A helical minibinder against a bacterial adenine-specific DNA methyltransferase

The target, a site-specific DNA methyltransferase: MTQTTNNLAAYTWSLADLLRGDFKQSQYGRVILPFTLLRRLECVLAPGKDAVLAEYEKVRQMNLPEQAQEKMLLRASGGLSFFNTSKMDLARLGESDIKDNLESYIRDFSKDAREIFEYFKFGEFIGQLNDANLLYKIVQKVRIMDLSPKAISNHEMGLVFEELIRRFAESSNETAGEHFTPRDIVRLTTALVFMEDDDALTRPGLSAPSMTPPQAPAAFCPRGWNTCMS

The starting binder, 89 residues long: MDEEDEEERRFIVRILDALLEKLMQILYALQMIIKRLQRRAERRRRRGGDDDDEESEEERRKIRELEKLLNAILRMWMRLDDILEELKR

Predicted structure:
Amino acid sequence: MTQTTNNLAAYTWSLADLLRGDFKQSQYGRVILPFTLLRRLECVLAPGKDAVLAEYEKVRQMNLPEQAQEKMLLRASGGLSFFNTSKMDLARLGESDIKDNLESYIRDFSKDAREIFEYFKFGEFIGQLNDANLLYKIVQKVRIMDLSPKAISNHEMGLVFEELIRRFAESSNETAGEHFTPRDIVRLTTALVFMEDDDALTRPGLSAPSMTPPQAPAAFCPRGWNTCMS
Amino acid sequence: MDEEDEEERRFIVRILDALLEKLMQILYALQMIIKRLQRRAERRRRRGGDDDDEESEEERRKIRELEKLLNAILRMWMRLDDILEELKR
Repeated sequence: MTQTTNNLAAYTWSLADLLRGDFKQSQYGRVILPFTLLRRLECVLAPGKDAVLAEYEKVRQMNLPEQAQEKMLLRASGGLSFFNTSKMDLARLGESDIKDNLESYIRDFSKDAREIFEYFKFGEFIGQLNDANLLYKIVQKVRIMDLSPKAISNHEMGLVFEELIRRFAESSNETAGEHFTPRDIVRLTTALVFMEDDDALTRPGLSAPSMTPPQAPAAFCPRGWNTCMS
Repeated sequence: MDEEDEEERRFIVRILDALLEKLMQILYALQMIIKRLQRRAERRRRRGGDDDDEESEEERRKIRELEKLLNAILRMWMRLDDILEELKR
């Protein structure tokens, strides 16, 4: 286990400590997983963010169809499957307006990435965290995590999410509404693939229990990785 | 033979990628030119220019022709991007 994955365990415990008293343990995964995902996506986007923002300023002034704008922004991202057009990041949300700014930041993701957070109903938990005066504190802990691909590979990140899902599923035994569903696991796995080519969807260890069986590694050679990762 | 086919595919991908970049530069330049001409036409109207004179009509015609060219290049760009993505699969 790398030093980065050990730091992720400490980070997870520190977030759980903040939630204690205001949230049930069954709800911890519904907060920690989306924030961890959000930080991972931000770290993946960071190398190309300036290029995307510069392109967005040009593209928004060119009266273009939405599909063309999206293609141009995806290309500017360095060929990633998603982008974010906000000038904000987790370090620049402020304190007094943090709920509105975080919601705006998430809204500025490309559609497929934005929909993952909508699927988790993350906005509901953002509101609850803000009402409990915890939102700023959680963001401060999340923003310092180095989840860049250089620090933690997509494979290692998948193992981290799998362990978080396992841990929070085991602690959540009271109601069906408090458990991660198989659909939540599939959506999280799909989000990880936005940072990689299609071959990552079929890798063992990233799949939810309801996913298809692993396929032969040779059939899923990462030839497309240099398009997605470079 | 299979290795040569894959190398030829990578070459075609590189060429299409470079072409898309050039077309993007042309699209940006055309939009900037159109925008500049539109602002110049607006300034002329504010100085009391007549919208019906021959110079105003010629200016509007130039803007329309550049917009048609922009749209044609955009359609080409979109098609080439689709082809590139298919070749990368």

The site in question runs from Glu55 to Gly79 of the target, two helical stretches joined by a loop at Asn63, Leu64 and Pro65. It mixes greasy side chains, such as Met62 and Met72, with charged ones: Glu55, Lys58, Lys71 and Arg75. Every structure and outcome here was computed, with no measurement behind it. Each step mutated the best design so far, the parent, and was compared with it.

The starting binder had no reliable pose, so its residues had no assignable contacts. The first step made Leu27Tyr + Lys35Arg in its first helix and Leu74Asn in its second. The predicted verdict was detrimental. The variant had no settled position either, leaving no contacts to explain the result.

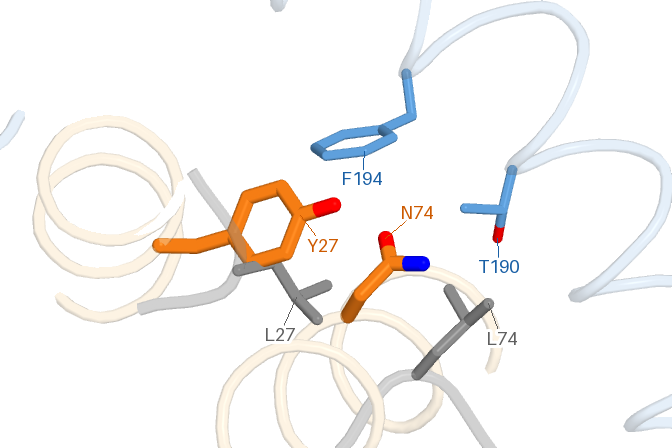
Leu74Asn and Leu27Tyr near target Thr190 and Phe194, with the old binder laid onto the new pose; old side chains are gray, new ones orange and target residues blue. Dashes in these pictures mark polar contacts in a single prediction; only those that persist from model to model count as bonds in the text.

The next step was Asp17Trp, in the first helix of the same parent. Its predicted binding was judged worse. Trading a small acid for a large aromatic ring did not produce a credible complex.

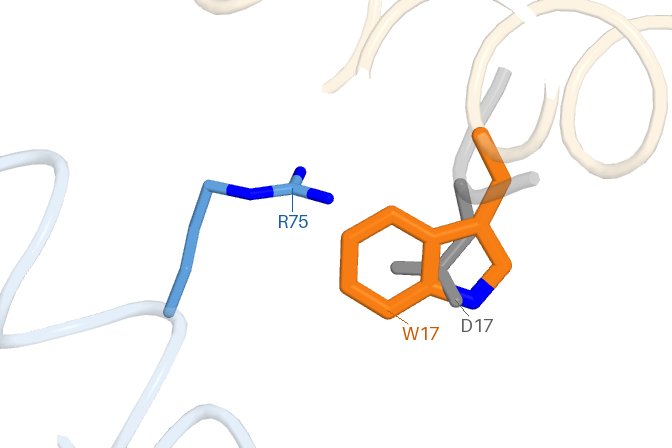
Asp17Trp beside target Arg75.

Glu21Trp + Gln31Lys + Leu74Asn then changed both helices, again with no known contacts to lose. The combination seemed unfavorable to predicted binding. The pose stayed unresolved, and the starting design remained the parent.

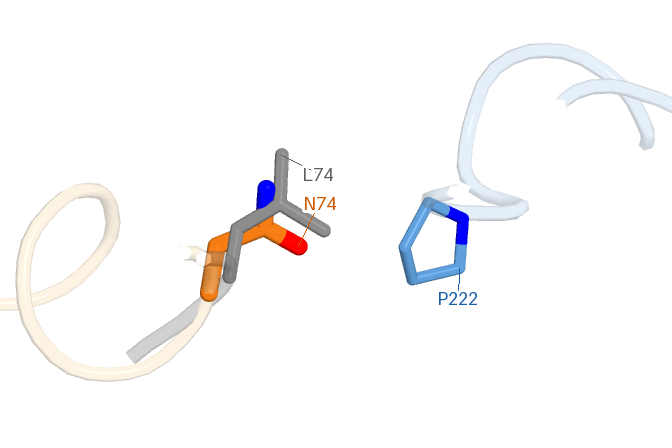
Leu74Asn near target Pro222, with the old binder laid onto the new pose.

Tyr28Glu replaced an aromatic ring on the still unplaced first helix with an acid. The computed verdict was detrimental. Neither design docked convincingly, so the structures offered no reason.

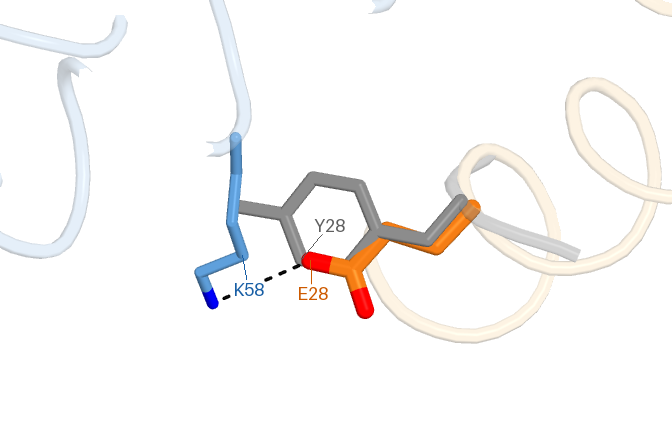
Tyr28Glu near target Lys58, with the old binder laid onto the new pose.

Leu70Lys put a long basic side chain on the second helix, where the leucine had no defined partner. Its predicted binding was judged far better, and it became the parent. There was now a confident pose, with binder Lys70 hydrogen bonding to the backbone of target Met62 and Asn63. A helix ends there, and such ends expose carbonyl oxygens that an ammonium group can cap and a leucine cannot. That cap plausibly fixed the binder's register.

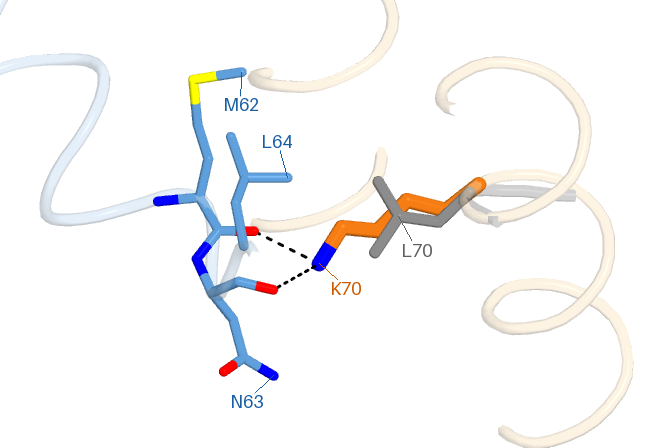
Leu70Lys with target Met62, Asn63 and Leu64, the old binder laid onto the new pose.

Next came Leu27Asn + Tyr28Leu + Leu74Phe. Binder Leu27 had rested on target Met62, and Tyr28 had lain across Lys58, Gln61 and Met62, hydrogen bonding to Gln61. Binder Leu74 had nestled against the target's Leu64, Pro65 and Ala68. The set seemed strongly unfavorable to predicted binding, and the pose was lost. Less nonpolar cover for Met62 and crowding at the loop are both reasonable explanations, but they could not be separated.

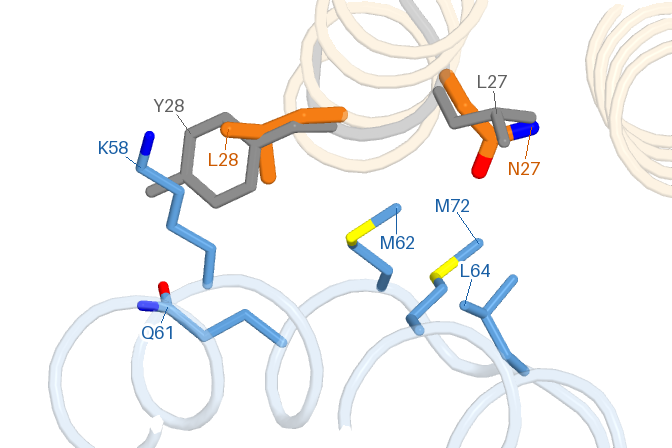
Tyr28Leu and Leu27Asn with target Lys58, Gln61, Met62, Leu64 and Met72, the variant laid onto the parent's pose.

Lys35Glu + Lys70Asp + Met78Leu reversed two charges. The binder's lysines had bonded to the target backbone, Lys35 at Gln61 and Lys70 at Met62 and Asn63, while its Met78 had touched target Gln67, Ala68 and Lys71. The predicted verdict was heavily detrimental. Glu35 only grazed Gln61, Asp70 found no lasting partner, and Leu78 kept Ala68 and Lys71. Other contacts rearranged, with binder Leu27 leaving Met62 and Met24 reaching it. Carboxylates cannot donate hydrogen bonds to carbonyls, so loss of the cap was a likely cause.

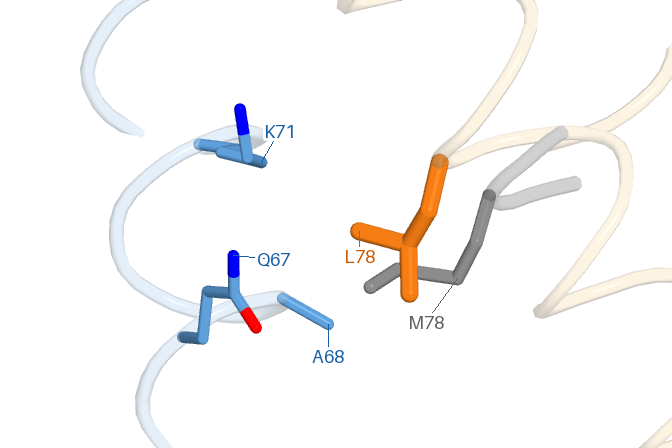
Met78Leu with target Gln67, Ala68 and Lys71.

Leu20Glu + Met24Ser + Leu74Met altered three packing residues. Binder Leu20 had leaned on target Arg75, Met24 on Glu55 and Met72, and Leu74 on the patch around Pro65. Predicted binding was judged far worse, with no dependable pose. Serine was probably too short to replace methionine, although the other two mutations may have contributed.

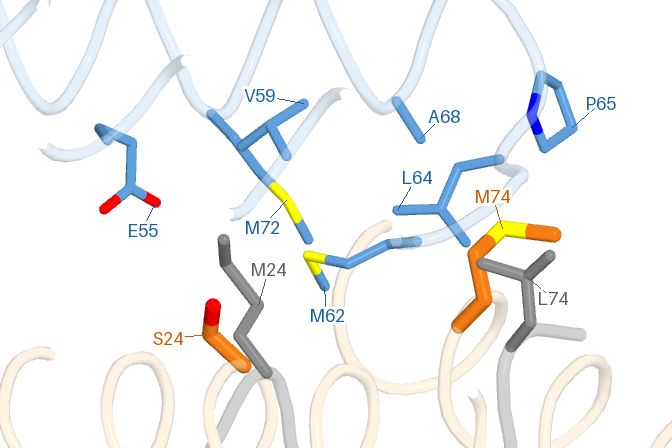
Leu74Met and Met24Ser among target Glu55, Met62, Leu64, Pro65, Ala68 and Met72.

Trp77Met changed only the binder's indole, which had lain against target Lys71 and Met72. It seemed very unfavorable to predicted binding, and this one mutation was enough to lose the pose. Presumably a broad, rigid ring covered the methionine and the lysine's aliphatic stem as a thin, flexible chain could not.

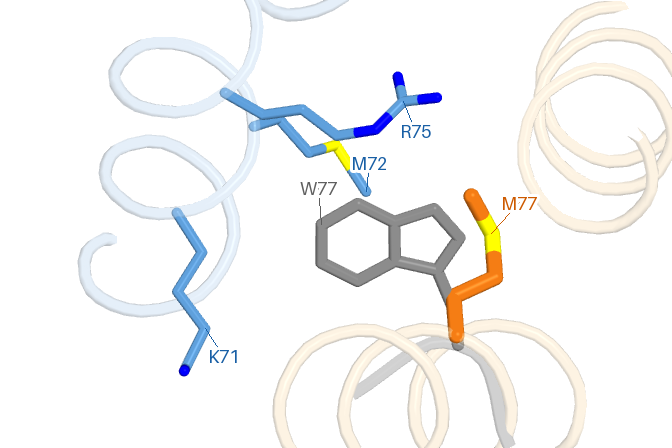
Trp77Met with target Lys71, Met72 and Arg75, the variant laid onto the parent's pose.

The following step was Met32Gln + Asp81Tyr + Leu84Trp. Binder Met32 had just brushed target Gln61, Asp81 had formed a salt bridge with Lys71, and Leu84 had made no consistent contact. The predicted verdict was beneficial, and all three were carried forward. Gln32 stayed marginal, but Tyr81 packed against target Lys71 and Arg75, and Trp84 against Arg75 and Gly79. Binder Met24 also reached Met62, and Lys88 bonded to the backbone of target Gly78. Aromatic faces suit long basic side chains, and the added packing probably outweighed the lost salt bridge, though neither ring was tested alone.

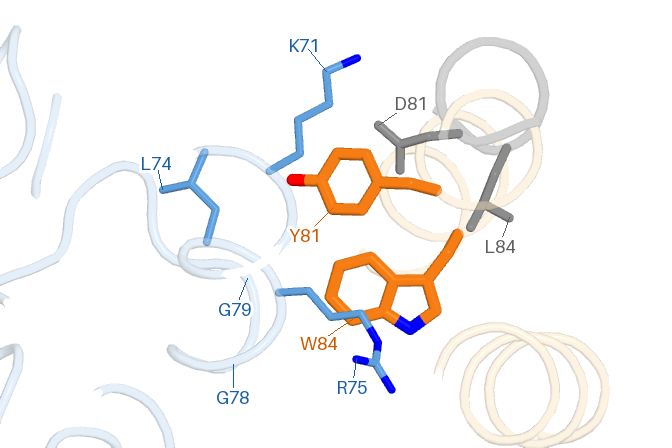
Asp81Tyr and Leu84Trp with target Lys71, Leu74, Arg75, Gly78 and Gly79.

Tyr28Leu + Ile33Val + Tyr81Phe was made in this new parent. Binder Tyr28 had spanned target Lys58, Gln61 and Met62, Tyr81 had covered Lys71 and Arg75, and Ile33 had no regular partner. Predicted binding was judged far worse. Phe81 kept both contacts and Val33 still had none, whereas Leu28 reached only Met62. Binder Lys88 also lost its hydrogen bond. The smaller footprint at position 28 was the most visible suspect.

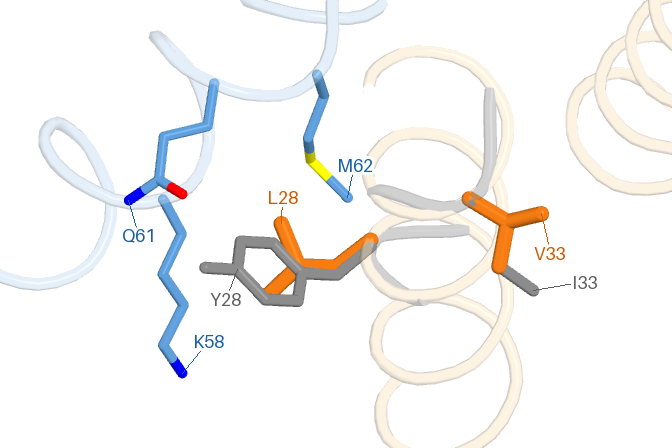
Tyr28Leu and Ile33Val with target Lys58, Gln61 and Met62, the old binder laid onto the new pose.

Tyr28Leu + Leu74Phe + Tyr81Asp changed the same two tyrosines, along with the binder leucine that sat on target Leu64, Pro65 and Ala68. It seemed strongly unfavorable to predicted binding, and no trustworthy pose remained. Asp81 had been compatible with docking earlier, so suspicion fell more on the other two mutations, which had already appeared together in a variant that lost its pose.

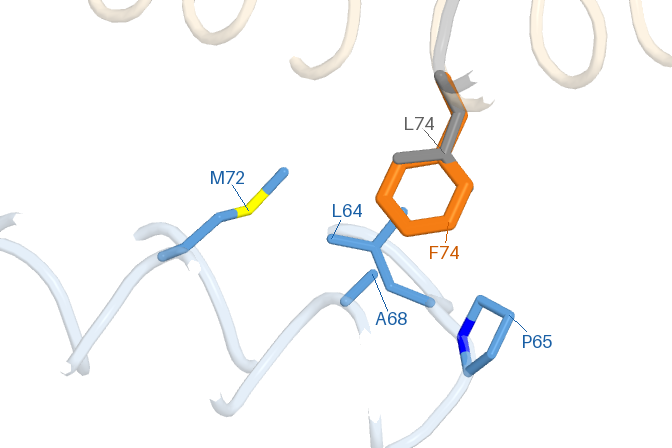
Leu74Phe with target Leu64, Pro65, Ala68 and Met72, the variant laid onto the parent's pose.

Then came Asp17Tyr + Met24Glu + Asp82Arg. Binder Asp17 had held target Arg75 by a salt bridge and a backbone hydrogen bond, Met24 had packed against Glu55, Met62 and Met72, and Asp82 had paired with Lys71. The computed verdict was heavily detrimental, and the binder no longer docked with confidence. Electrostatics could account for this: two salt bridges were removed, and like charges would have faced both Glu55 and Lys71.

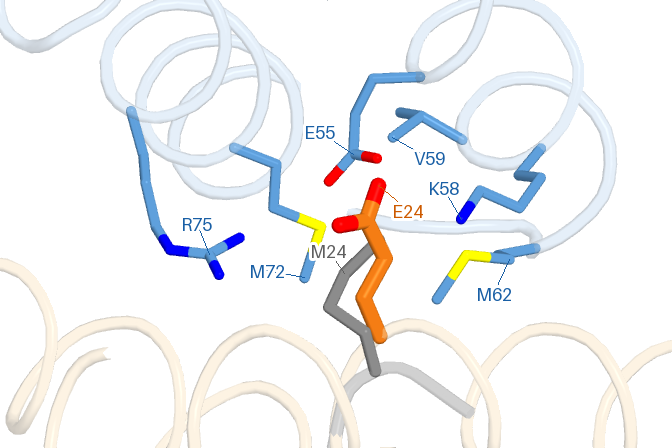
Met24Glu among target Glu55, Lys58, Met62, Met72 and Arg75, the variant laid onto the parent's pose.

Met24Ile + Lys35Pro + Asp82Ser replaced that same binder methionine, the lysine bonded to the backbone of target Gln61, and the acid paired with Lys71. Predicted binding was judged far worse, again without a settled pose. Proline cannot supply lysine's hydrogen bond and tends to distort helices, serine has no charge, and isoleucine has less reach than methionine. Any of these might have mattered.

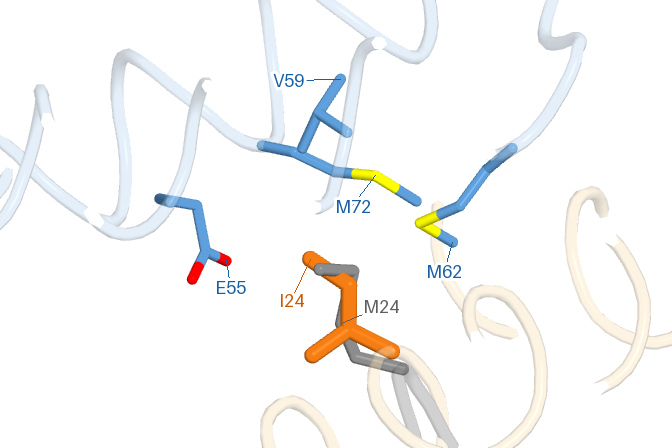
Met24Ile with target Glu55, Val59, Met62 and Met72, the variant laid onto the parent's pose.

Asp17Glu + Leu20Gln + Glu21Gln concerned the binder residues around target Arg75. Both acids had formed salt bridges to it and Leu20 had packed against it, while Glu21 also lay near the like charge of target Glu55. The set seemed very unfavorable to predicted binding. Glu17 hardly reached the arginine, Gln20 still packed there, and Gln21 made only a hydrogen bond. Binder Lys88 lost its bond to Gly78 too. Giving up both salt bridges apparently cost more than relieving the repulsion gained.

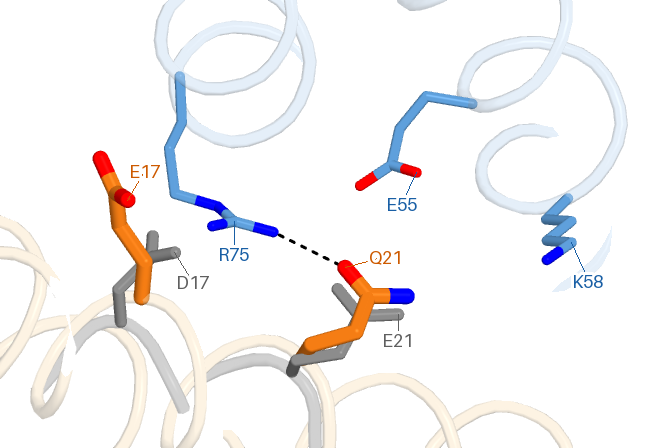
Glu21Gln and Asp17Glu with target Glu55, Lys58 and Arg75.

The next step was Glu21Asp + Met24Arg + Gln25Asp. Binder Glu21 had sat between target Arg75 and Glu55, Met24 had touched Glu55, Met62 and Met72, and Gln25 had no persistent contact. The predicted verdict was beneficial, and the variant became the parent. The shorter Asp21 kept the salt bridge to Arg75 without crowding Glu55. Arg24 preserved the methionine's packing and added a salt bridge to Glu55, and Asp25 paired with target Lys58. Binder Asp17 lost its backbone hydrogen bond, and Arg24 came near the positive Lys58 and Arg75, but the neighboring aspartates may have offset that repulsion. Better charge matching was the likely gain, with the credit not assignable to one mutation.

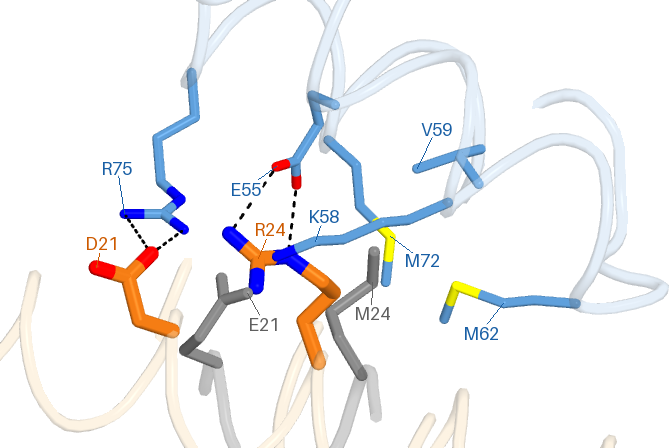
Met24Arg and Glu21Asp among target Glu55, Lys58, Met62, Met72 and Arg75.

That design was the best of the run, with a confident modelled interface and far better predicted binding than the start. It carried Leu70Lys, Met32Gln + Asp81Tyr + Leu84Trp, and Glu21Asp + Met24Arg + Gln25Asp.

Its sequence: MDEEDEEERRFIVRILDALLDKLRDILYALQQIIKRLQRRAERRRRRGGDDDDEESEEERRKIRELEKLKNAILRMWMRLYDIWEELKR

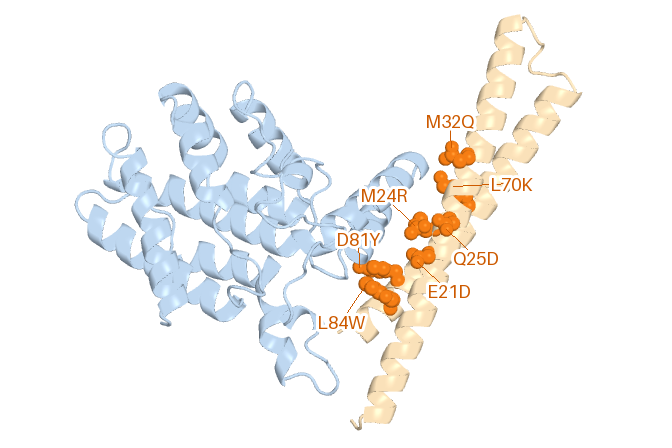
The whole final complex, with the target pale blue, the binder pale orange and side chains that differ from the start as orange spheres.

For this target, the predictions favor a lysine at binder position 70 to cap the backbone at Met62 and Asn63, and a tryptophan at 77 over Lys71 and Met72. Those two preferences rest on single mutations. Combined mutations suggest keeping a second lysine at 35 for the Gln61 backbone, leucine at 27 and tyrosine at 28 over Met62, and leucine at 74 against the loop. They also favor aromatics at 81 and 84 along the target's Lys71 and Arg75, and acids facing its bases: binder 17 and 21 for Arg75, 25 for Lys58 and 82 for Lys71. Position 24 seems to need a long side chain that reaches both target methionines, with arginine also satisfying Glu55. The predictions argue against acids at the capping positions, short or acidic residues at 24, smaller replacements for Tyr28 and Trp77, and the loss of salt bridges to Arg75.